A binder to this ABM domain-containing protein from Oomycota has to satisfy two kinds of chemistry at once. Part of the site is helical, with charged and polar side chains interspersed among hydrophobic ones, and part is made of strands, which offer backbone groups as well as side chains. The problem is to cover the nonpolar surface without leaving buried polar groups short of partners. The binder here is a nanobody of 116 residues.

Target sequence: MSVGRVRVLCERIMSRGYEPRVARLMENVKSTVRAQPGLLSVETYAQVDDHTKYVVFSEWESKKDFDTWLATNEFQECTRQINELLDVPGLHMRIFKKPKDDVFLL

Starting nanobody: EVQLVESGGGLVQPGRSLTLSCAASGFTFDDVFMGWYRQAPGKQRELVAAIGSDVIQYADSVKGRFTISRDNAKNSIYLQMNSLRPEDTALYYCAAFFSSTFRQYWGQGTQVTVSS

Backbone model:
Amino acid sequence: MSVGRVRVLCERIMSRGYEPRVARLMENVKSTVRAQPGLLSVETYAQVDDHTKYVVFSEWESKKDFDTWLATNEFQECTRQINELLDVPGLHMRIFKKPKDDVFLL
Amino acid sequence: EVQLVESGGGLVQPGRSLTLSCAASGFTFDDVFMGWYRQAPGKQRELVAAIGSDVIQYADSVKGRFTISRDNAKNSIYLQMNSLRPEDTALYYCAAFFSSTFRQYWGQGTQVTVSS
Repeated sequence: MSVGRVRVLCERIMSRGYEPRVARLMENVKSTVRAQPGLLSVETYAQVDDHTKYVVFSEWESKKDFDTWLATNEFQECTRQINELLDVPGLHMRIFKKPKDDVFLL
Repeated sequence: EVQLVESGGGLVQPGRSLTLSCAASGFTFDDVFMGWYRQAPGKQRELVAAIGSDVIQYADSVKGRFTISRDNAKNSIYLQMNSLRPEDTALYYCAAFFSSTFRQYWGQGTQVTVSS
């Protein structure tokens, strides 16, 4: 059974802090993902103290909608090309759901 | 090391069936999304079918004719292709994608040729 609304955190570490081809590939993915069913929002941030690190936050109506996006050739082909360009290929991804109770222990 | 080995391709007549197999080694099926992609000469690679923990997805062109399945005990996925058409002719790739790390692995492909 699919999890309902989720937020996805994707962290990517750039090998040299800047790679124009990787940046163009990521812009193509961003344009494509905006049309995907179930996408609620997508935002990209650079780490202030480490310009080699970027995070993409996205929110989806369900984990199934996110998994459907991952299966697209657009996503998989872009991932393949990025992985060929980076010395340390891949992302770190974490998927979060809202807990039943909004009690936070800070 | 992750390895994906496709098999089951061949030359068949239109309307016939084939079953493709992809044997995986070097990982367990936890957190892995697997699928079949195909590329015909002069065309871009396209998704055929994919299977993950929460989703099975098919390209519109194969819905109702192709079925993807997974056997976790054998670390394998399969593609049952029924009612084959000449436009199904392509090199078929097995792929594994680890969503937690975005690592991606591809097999070398198995050729399917549908010809009268």

Residues are numbered sequentially along each chain, not by an antibody scheme. All structures and binding outcomes here are computed, and none is measured.

## Trial 1: D54N/Q57N

D54N/Q57N seems to enhance predicted affinity over the starting design. In the binder's CDR2, Asp54 gives up a salt bridge with target Lys63, and Asn54 only grazes target Lys64 and Asp67. Gln57 rested against target Thr68, whereas the shorter Asn57 hydrogen-bonds to the backbone of target Ala71.

Neighbouring contacts shift too: binder Phe33 gains packing on target Asp67 and Leu70, while framework Tyr37 and Arg45 lose hydrogen bonds to target Ala71 and Asn73, respectively. Neither mutation can be credited alone, and both are carried forward.

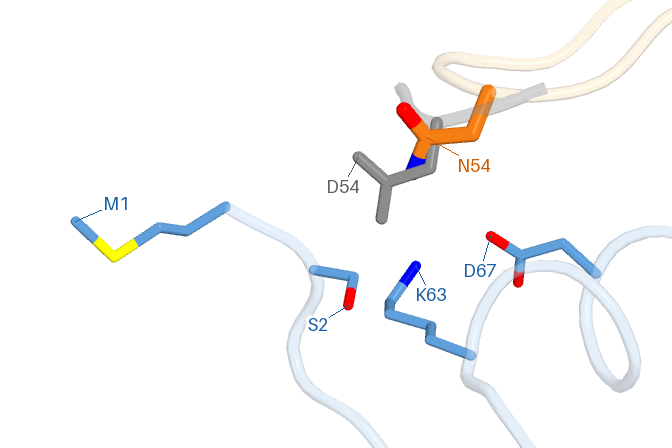
D54N near target Lys63 and Asp67, with the old side chain gray, the new one orange and target residues blue. Each close-up shows one of several predicted models, with close polar atoms joined by dashes; a bond that most other predictions lack is treated as absent in the text.

## Trial 2: F33H

F33H diminishes predicted affinity relative to the best design so far. Phe33, in CDR1, lies across target Asp67, Leu70 and Ala71, but histidine keeps only Asp67, and binder Asn57 loses its hydrogen bond to target Ala71. A smaller, more polar ring is probably a poorer cover for this largely nonpolar patch of helix.

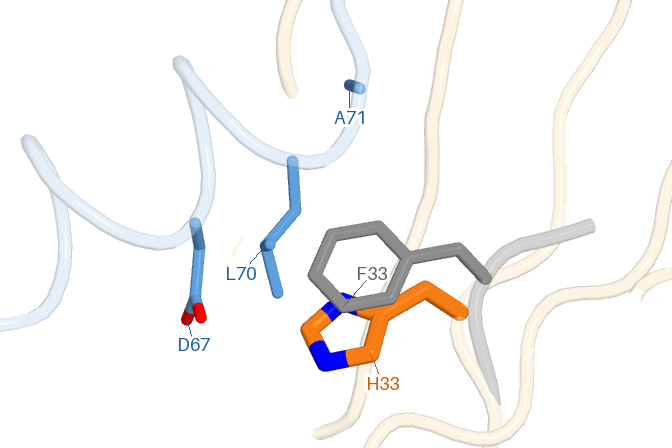
F33H beside target Asp67, Leu70 and Ala71.

## Trial 3: S99L/Q104Y

Modelled affinity after S99L/Q104Y stands below that of the best design so far. In CDR3, Leu99 packs against target Leu70 and Met93, which serine hardly reached. Tyr104 keeps most of the glutamine's contacts but loses the hydrogen bond to the backbone of target Arg80, and binder Phe97 shifts from target Gln76 to Thr79. Added packing does not guarantee a gain, and either mutation could be responsible.

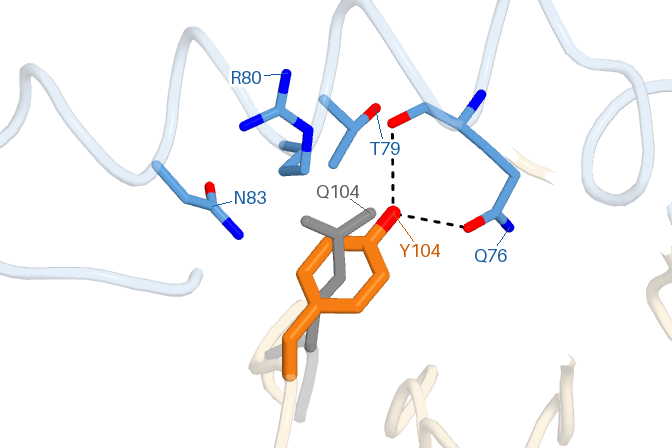
Q104Y among target Gln76, Thr79, Arg80 and Asn83.

## Trial 4: N54L/T101W

With N54L/T101W, the binder is predicted to hold the target far less firmly. Asn54 in CDR2 and Thr101 in CDR3 made only glancing contacts, the latter with target Leu91. The variant cannot be placed reliably on the target, so there are no new contacts to interpret. Light contact, it appears, need not mean that there is room for larger hydrophobic groups.

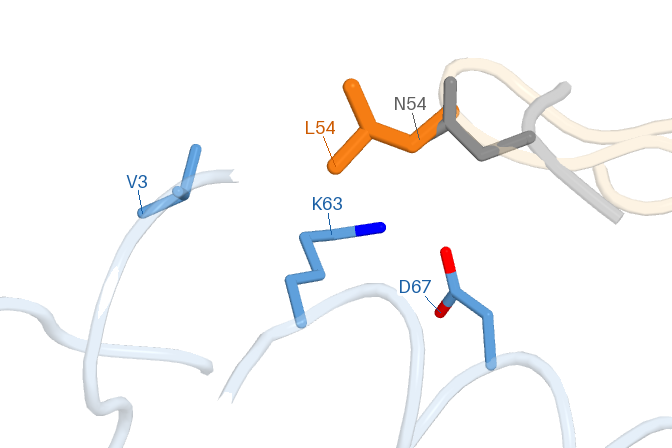
N54L near target Val3, Lys63 and Asp67.

## Trial 5: F33M/F102I

Predicted affinity for the F33M/F102I variant stays about the same. Binder Met33 still covers target Leu70 and Ala71, the contacts that histidine lost. In CDR3, Ile102 gives up the ring's packing on target Cys10 and Phe75, but meets target Leu91 and Met93 and keeps its backbone hydrogen bond to target Asn83. Both positions seem to accept another hydrophobic shape, at least together. With no gain, the pair is not kept.

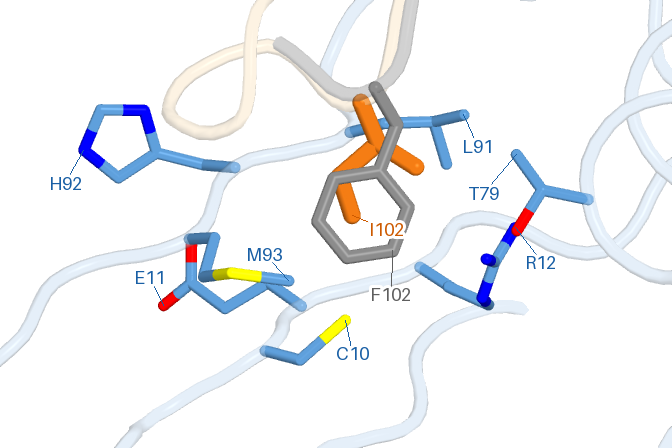
F102I with target Cys10, Thr79, Leu91 and Met93 among its surroundings.

## Trial 6: F97I

F97I is computed to be a large impairment. Phe97, in CDR3, sits against target Phe75 and Gln76, and with isoleucine there is no dependable model of the complex. Isoleucine is hydrophobic too, so the likelier problem is shape: it branches next to the backbone and may fail to fill the same space.

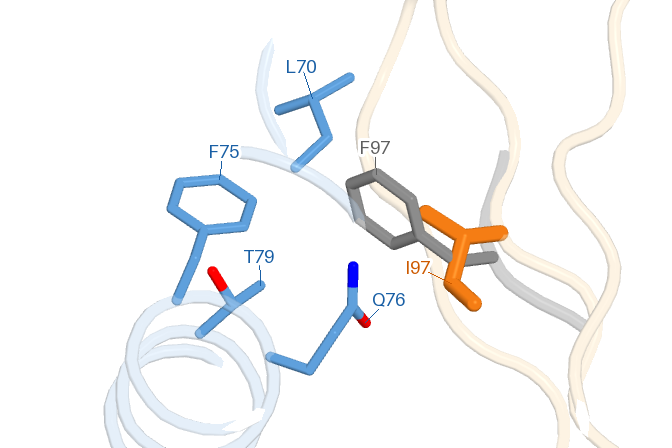
F97I facing target Leu70, Phe75, Gln76 and Thr79.

## Trial 7: F97L/R103A

F97L/R103A seems to leave predicted affinity intact. Binder Leu97 preserves the packing on target Phe75 and Gln76. Position 103 of CDR3 is peripheral, brushing target Pro89 as arginine and target Asn83 as alanine. The contrast with isoleucine suggests that position 97 can do without a ring if its side chain branches further out, although R103A clouds the comparison. Neither mutation is carried forward.

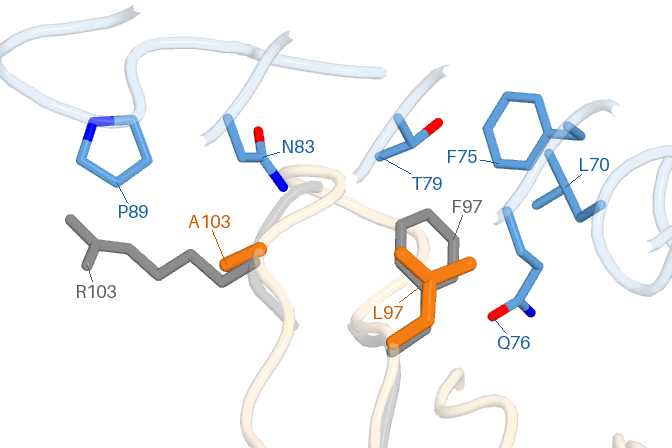
F97L/R103A with target Phe75, Gln76, Asn83 and Pro89.

## Trial 8: Q104D

Q104D leaves computed affinity greatly diminished versus the best design so far. Binder Gln104 hydrogen-bonds to target Gln76 and the backbone of Arg80, while lying along target Thr79 and Arg80. The aspartate variant yields no trustworthy bound arrangement. A nearby arginine might seem to invite an acid, but aspartate probably lacks the reach for this packing, and its charge is costly to bury.

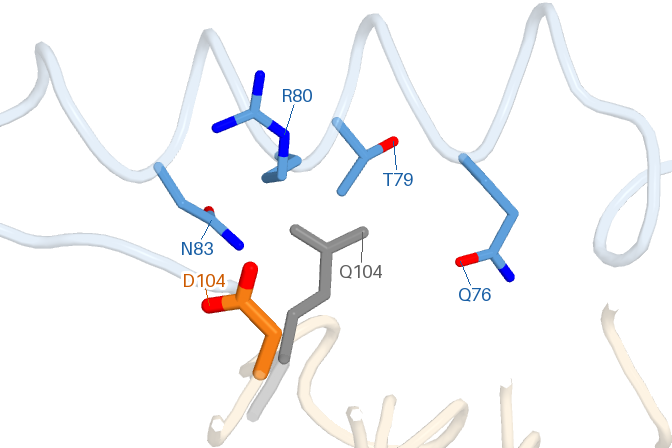
Q104D beside target Gln76, Thr79, Arg80 and Asn83.

## Trial 9: S100M/T101V

Expected affinity after S100M/T101V falls below that of the best design so far. In CDR3, Met100 keeps the serine's backbone-to-backbone hydrogen bond with target Met93 and adds packing on that residue. Val101, like threonine, only skims target Leu91. No contact is lost, so the contacts do not explain the decline, and this trial alone cannot assign it to either mutation.

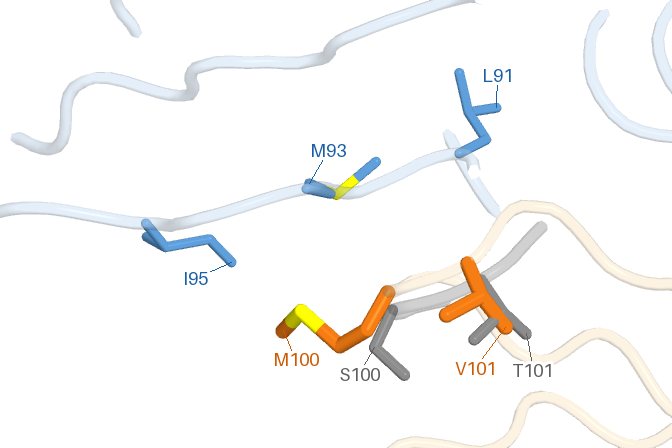
S100M/T101V alongside target Leu91, Met93 and Ile95.

## Trial 10: T101L

With T101L, the modelled binder holds the target far less firmly. Leucine makes the same marginal contact with target Leu91 as threonine, so the contacts again offer no explanation. This time the mutation stands alone, which shows that binder position 101 is sensitive. Threonine's small size and hydroxyl may help CDR3 keep its shape.

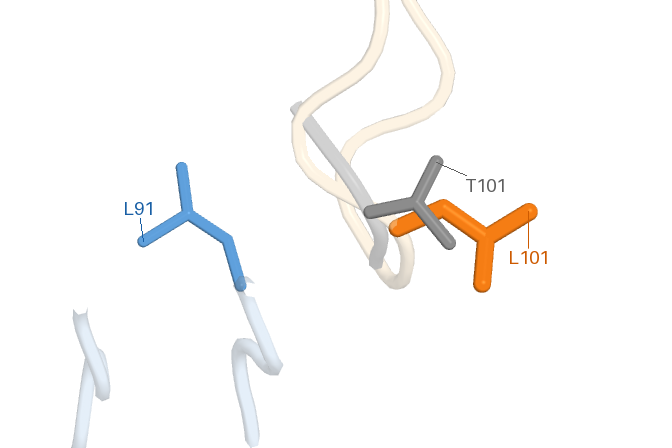
T101L next to target Leu91.

## Trial 11: Q104T

Predicted affinity for the Q104T variant goes down. Binder Thr104 makes no persistent contact with the target, giving up the glutamine's hydrogen bonds and packing along target Gln76, Thr79 and Arg80. Taken with the aspartate result, this suggests that a short side chain cannot span the gap to the helix, even when uncharged.

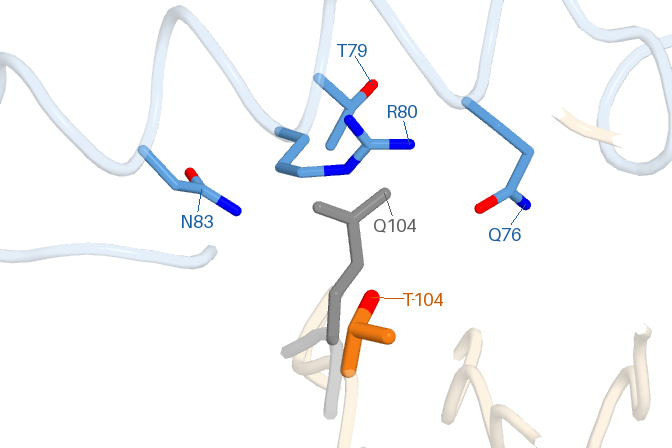
Q104T opposite target Gln76, Thr79, Arg80 and Asn83.

## Trial 12: S100M

S100M on its own is a probable wash for predicted binding and is not kept. The binder's backbone hydrogen bond with target Met93 persists, and the added side-chain packing there brings no evident benefit. This points to T101V as the likely liability in trial 9. Valine is nearly threonine's size, which supports a role for the hydroxyl of binder Thr101.

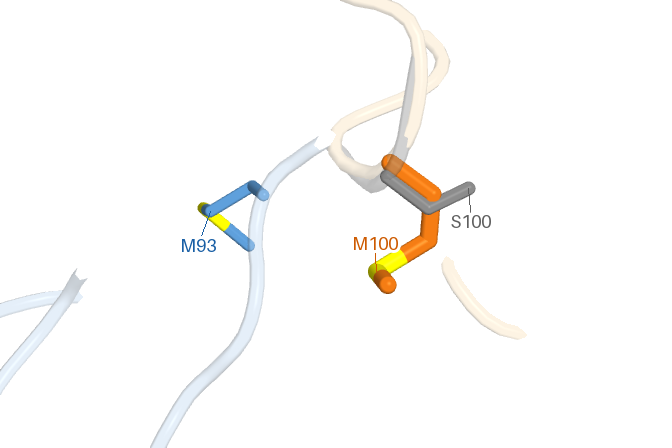
S100M next to target Met93.

## Trial 13: S100E

S100E appears to leave computed affinity unchanged. Binder Glu100 makes the same main-chain hydrogen bond with target Met93 as serine. That bond needs no side-chain atom, which may explain why a small polar residue, a flexible hydrophobic one and an acid fare alike. Serine stays.

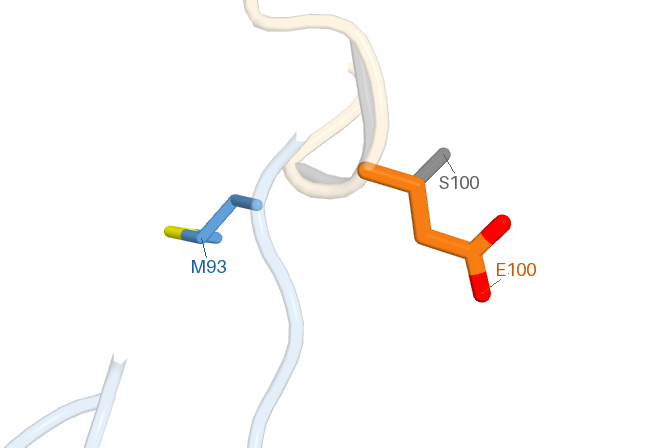
S100E beside target Met93.

## Trial 14: Q104F

Q104F improves predicted affinity over the best design so far and is carried forward. Binder Phe104 forfeits the glutamine's hydrogen bonds and lays its ring against target Gln76, Thr79 and Arg80. Binder Phe97 and Phe102 both gain packing on target Thr79, while framework Leu47 loses a backbone hydrogen bond to target Asn73.

Polar side chains have nonpolar parts, and the threonine methyl and the methylenes of glutamine and arginine plausibly make a good bed for a ring. Tyrosine reached this spot in trial 3, so that setback may reflect its hydroxyl or the accompanying S99L.

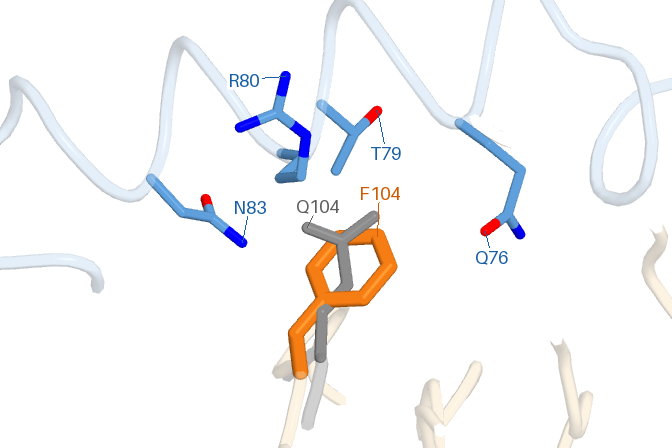
Q104F among target Gln76, Thr79, Arg80 and Asn83.

## Trial 15: S100F

Modelled affinity after S100F stands below that of the best design so far, which now includes Phe104. Binder Phe100 retains the backbone hydrogen bond with target Met93 and adds packing against it, just as methionine did without penalty. The contacts do not distinguish the two, but a rigid ring may be harder for the loop to accommodate than a flexible chain.

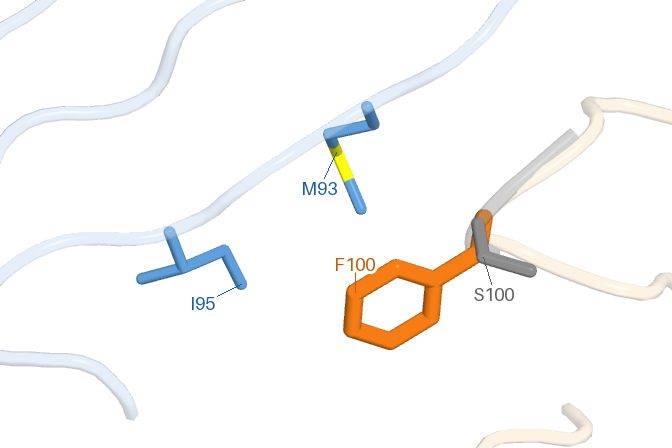
S100F near target Met93 and Ile95.

## Trial 16: F102W

With F102W, the binder is expected to hold the target about as firmly. Binder Trp102 keeps the packing on target Cys10, Phe75, Thr79 and Leu91 and the backbone hydrogen bond to target Asn83. It loses target Met93, while binder Val55 gains contact with target Lys64. This hydrophobic area between helix and strands seems to tolerate extra bulk without rewarding it, so phenylalanine stays.

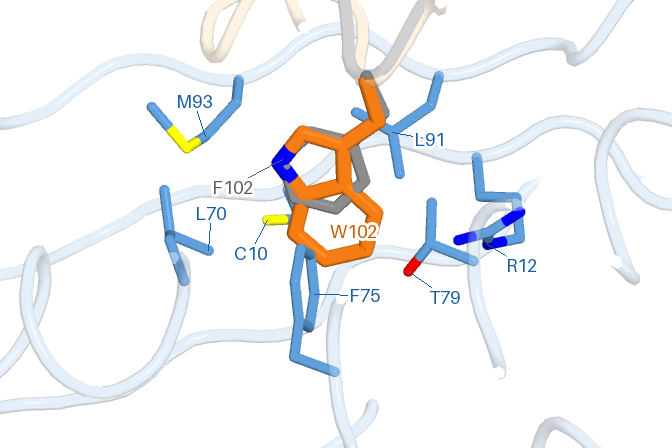
F102W among target Cys10, Phe75, Thr79, Leu91 and Met93.

## Trial 17: S100Y

Predicted affinity for the S100Y variant drops. Binder Tyr100 preserves the serine's backbone hydrogen bond and adds packing on target Met93 and Ile95. These contacts do not account for the loss, but the agreement with S100F strengthens the inference that aromatic bulk suits this position poorly.

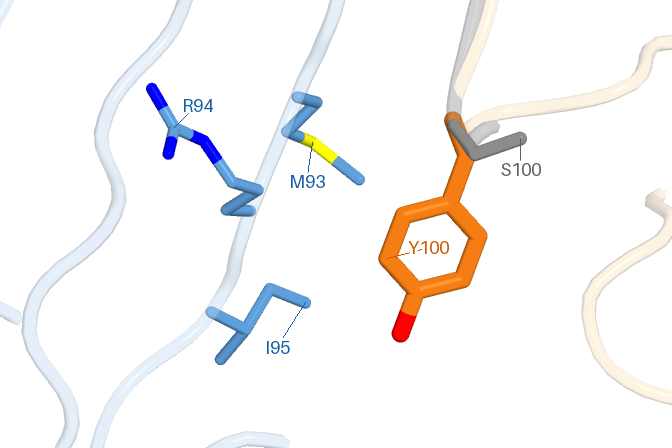
S100Y alongside target Met93, Arg94 and Ile95.

## Trial 18: N57Y/T101F

N57Y/T101F is predicted to be a large impairment. Binder Tyr57 trades the asparagine's hydrogen bonds to target Ala71 and Asn73 for packing along target Ala71, Thr72 and Asn73. Binder Phe101 leans on target His92, whereas threonine just reached target Leu91. The lost hydrogen bonds and the replacement of the sensitive Thr101 are both plausible causes, and the trial cannot separate them.

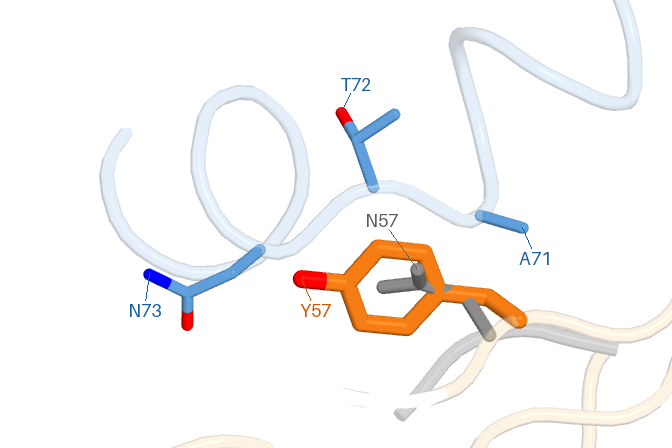
N57Y beside target Ala71, Thr72 and Asn73.

## The resulting design

The best design overall carries D54N/Q57N/Q104F. Its predicted binding ranks far above that of the start, and its interface is modelled with moderate confidence.

Final sequence: EVQLVESGGGLVQPGRSLTLSCAASGFTFDDVFMGWYRQAPGKQRELVAAIGSNVINYADSVKGRFTISRDNAKNSIYLQMNSLRPEDTALYYCAAFFSSTFRFYWGQGTQVTVSS

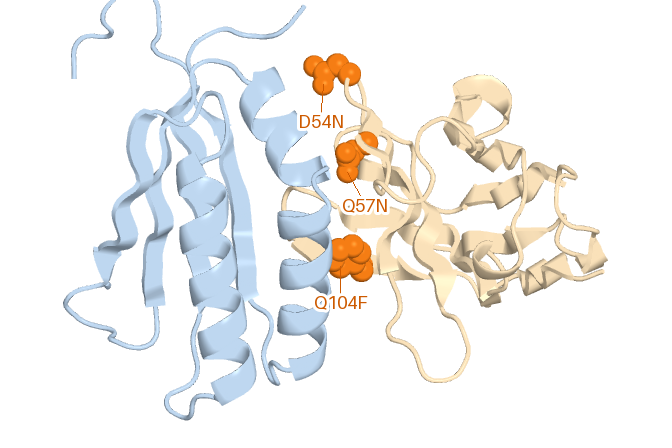
The whole final complex, with the target pale blue, the binder pale orange and the side chains changed by D54N/Q57N/Q104F as orange spheres.

## What this target wants from a binder

The predictions favor a hydrophobic cluster in CDR3, with binder Phe97, Phe102 and Phe104 gathered around target Thr79. Position 104 needs reach and does best with phenylalanine, while the short aspartate and threonine fare poorly. Position 102 accepts tryptophan and, in a paired change, isoleucine. Position 97 accepts leucine, also in a pair, but isoleucine should be avoided there.

Around target Leu70 and Ala71, the models prefer a nonpolar side chain at binder position 33 to histidine. They also favor asparagines at binder positions 54 and 57, tested only together, which in the final model hydrogen-bond to target Lys64 and to target Ala71 and Asn73, respectively. Framework Tyr37, Arg45, Leu47 and Trp106 also meet the helical face, though none was varied.

Along the target strand, binder position 100 works through its backbone and tolerates small or flexible side chains, while phenylalanine and tyrosine lower predicted affinity. Binder Thr101 is best left alone: it scarcely contacts the target, yet every variant with a more hydrophobic residue there is predicted to bind less well.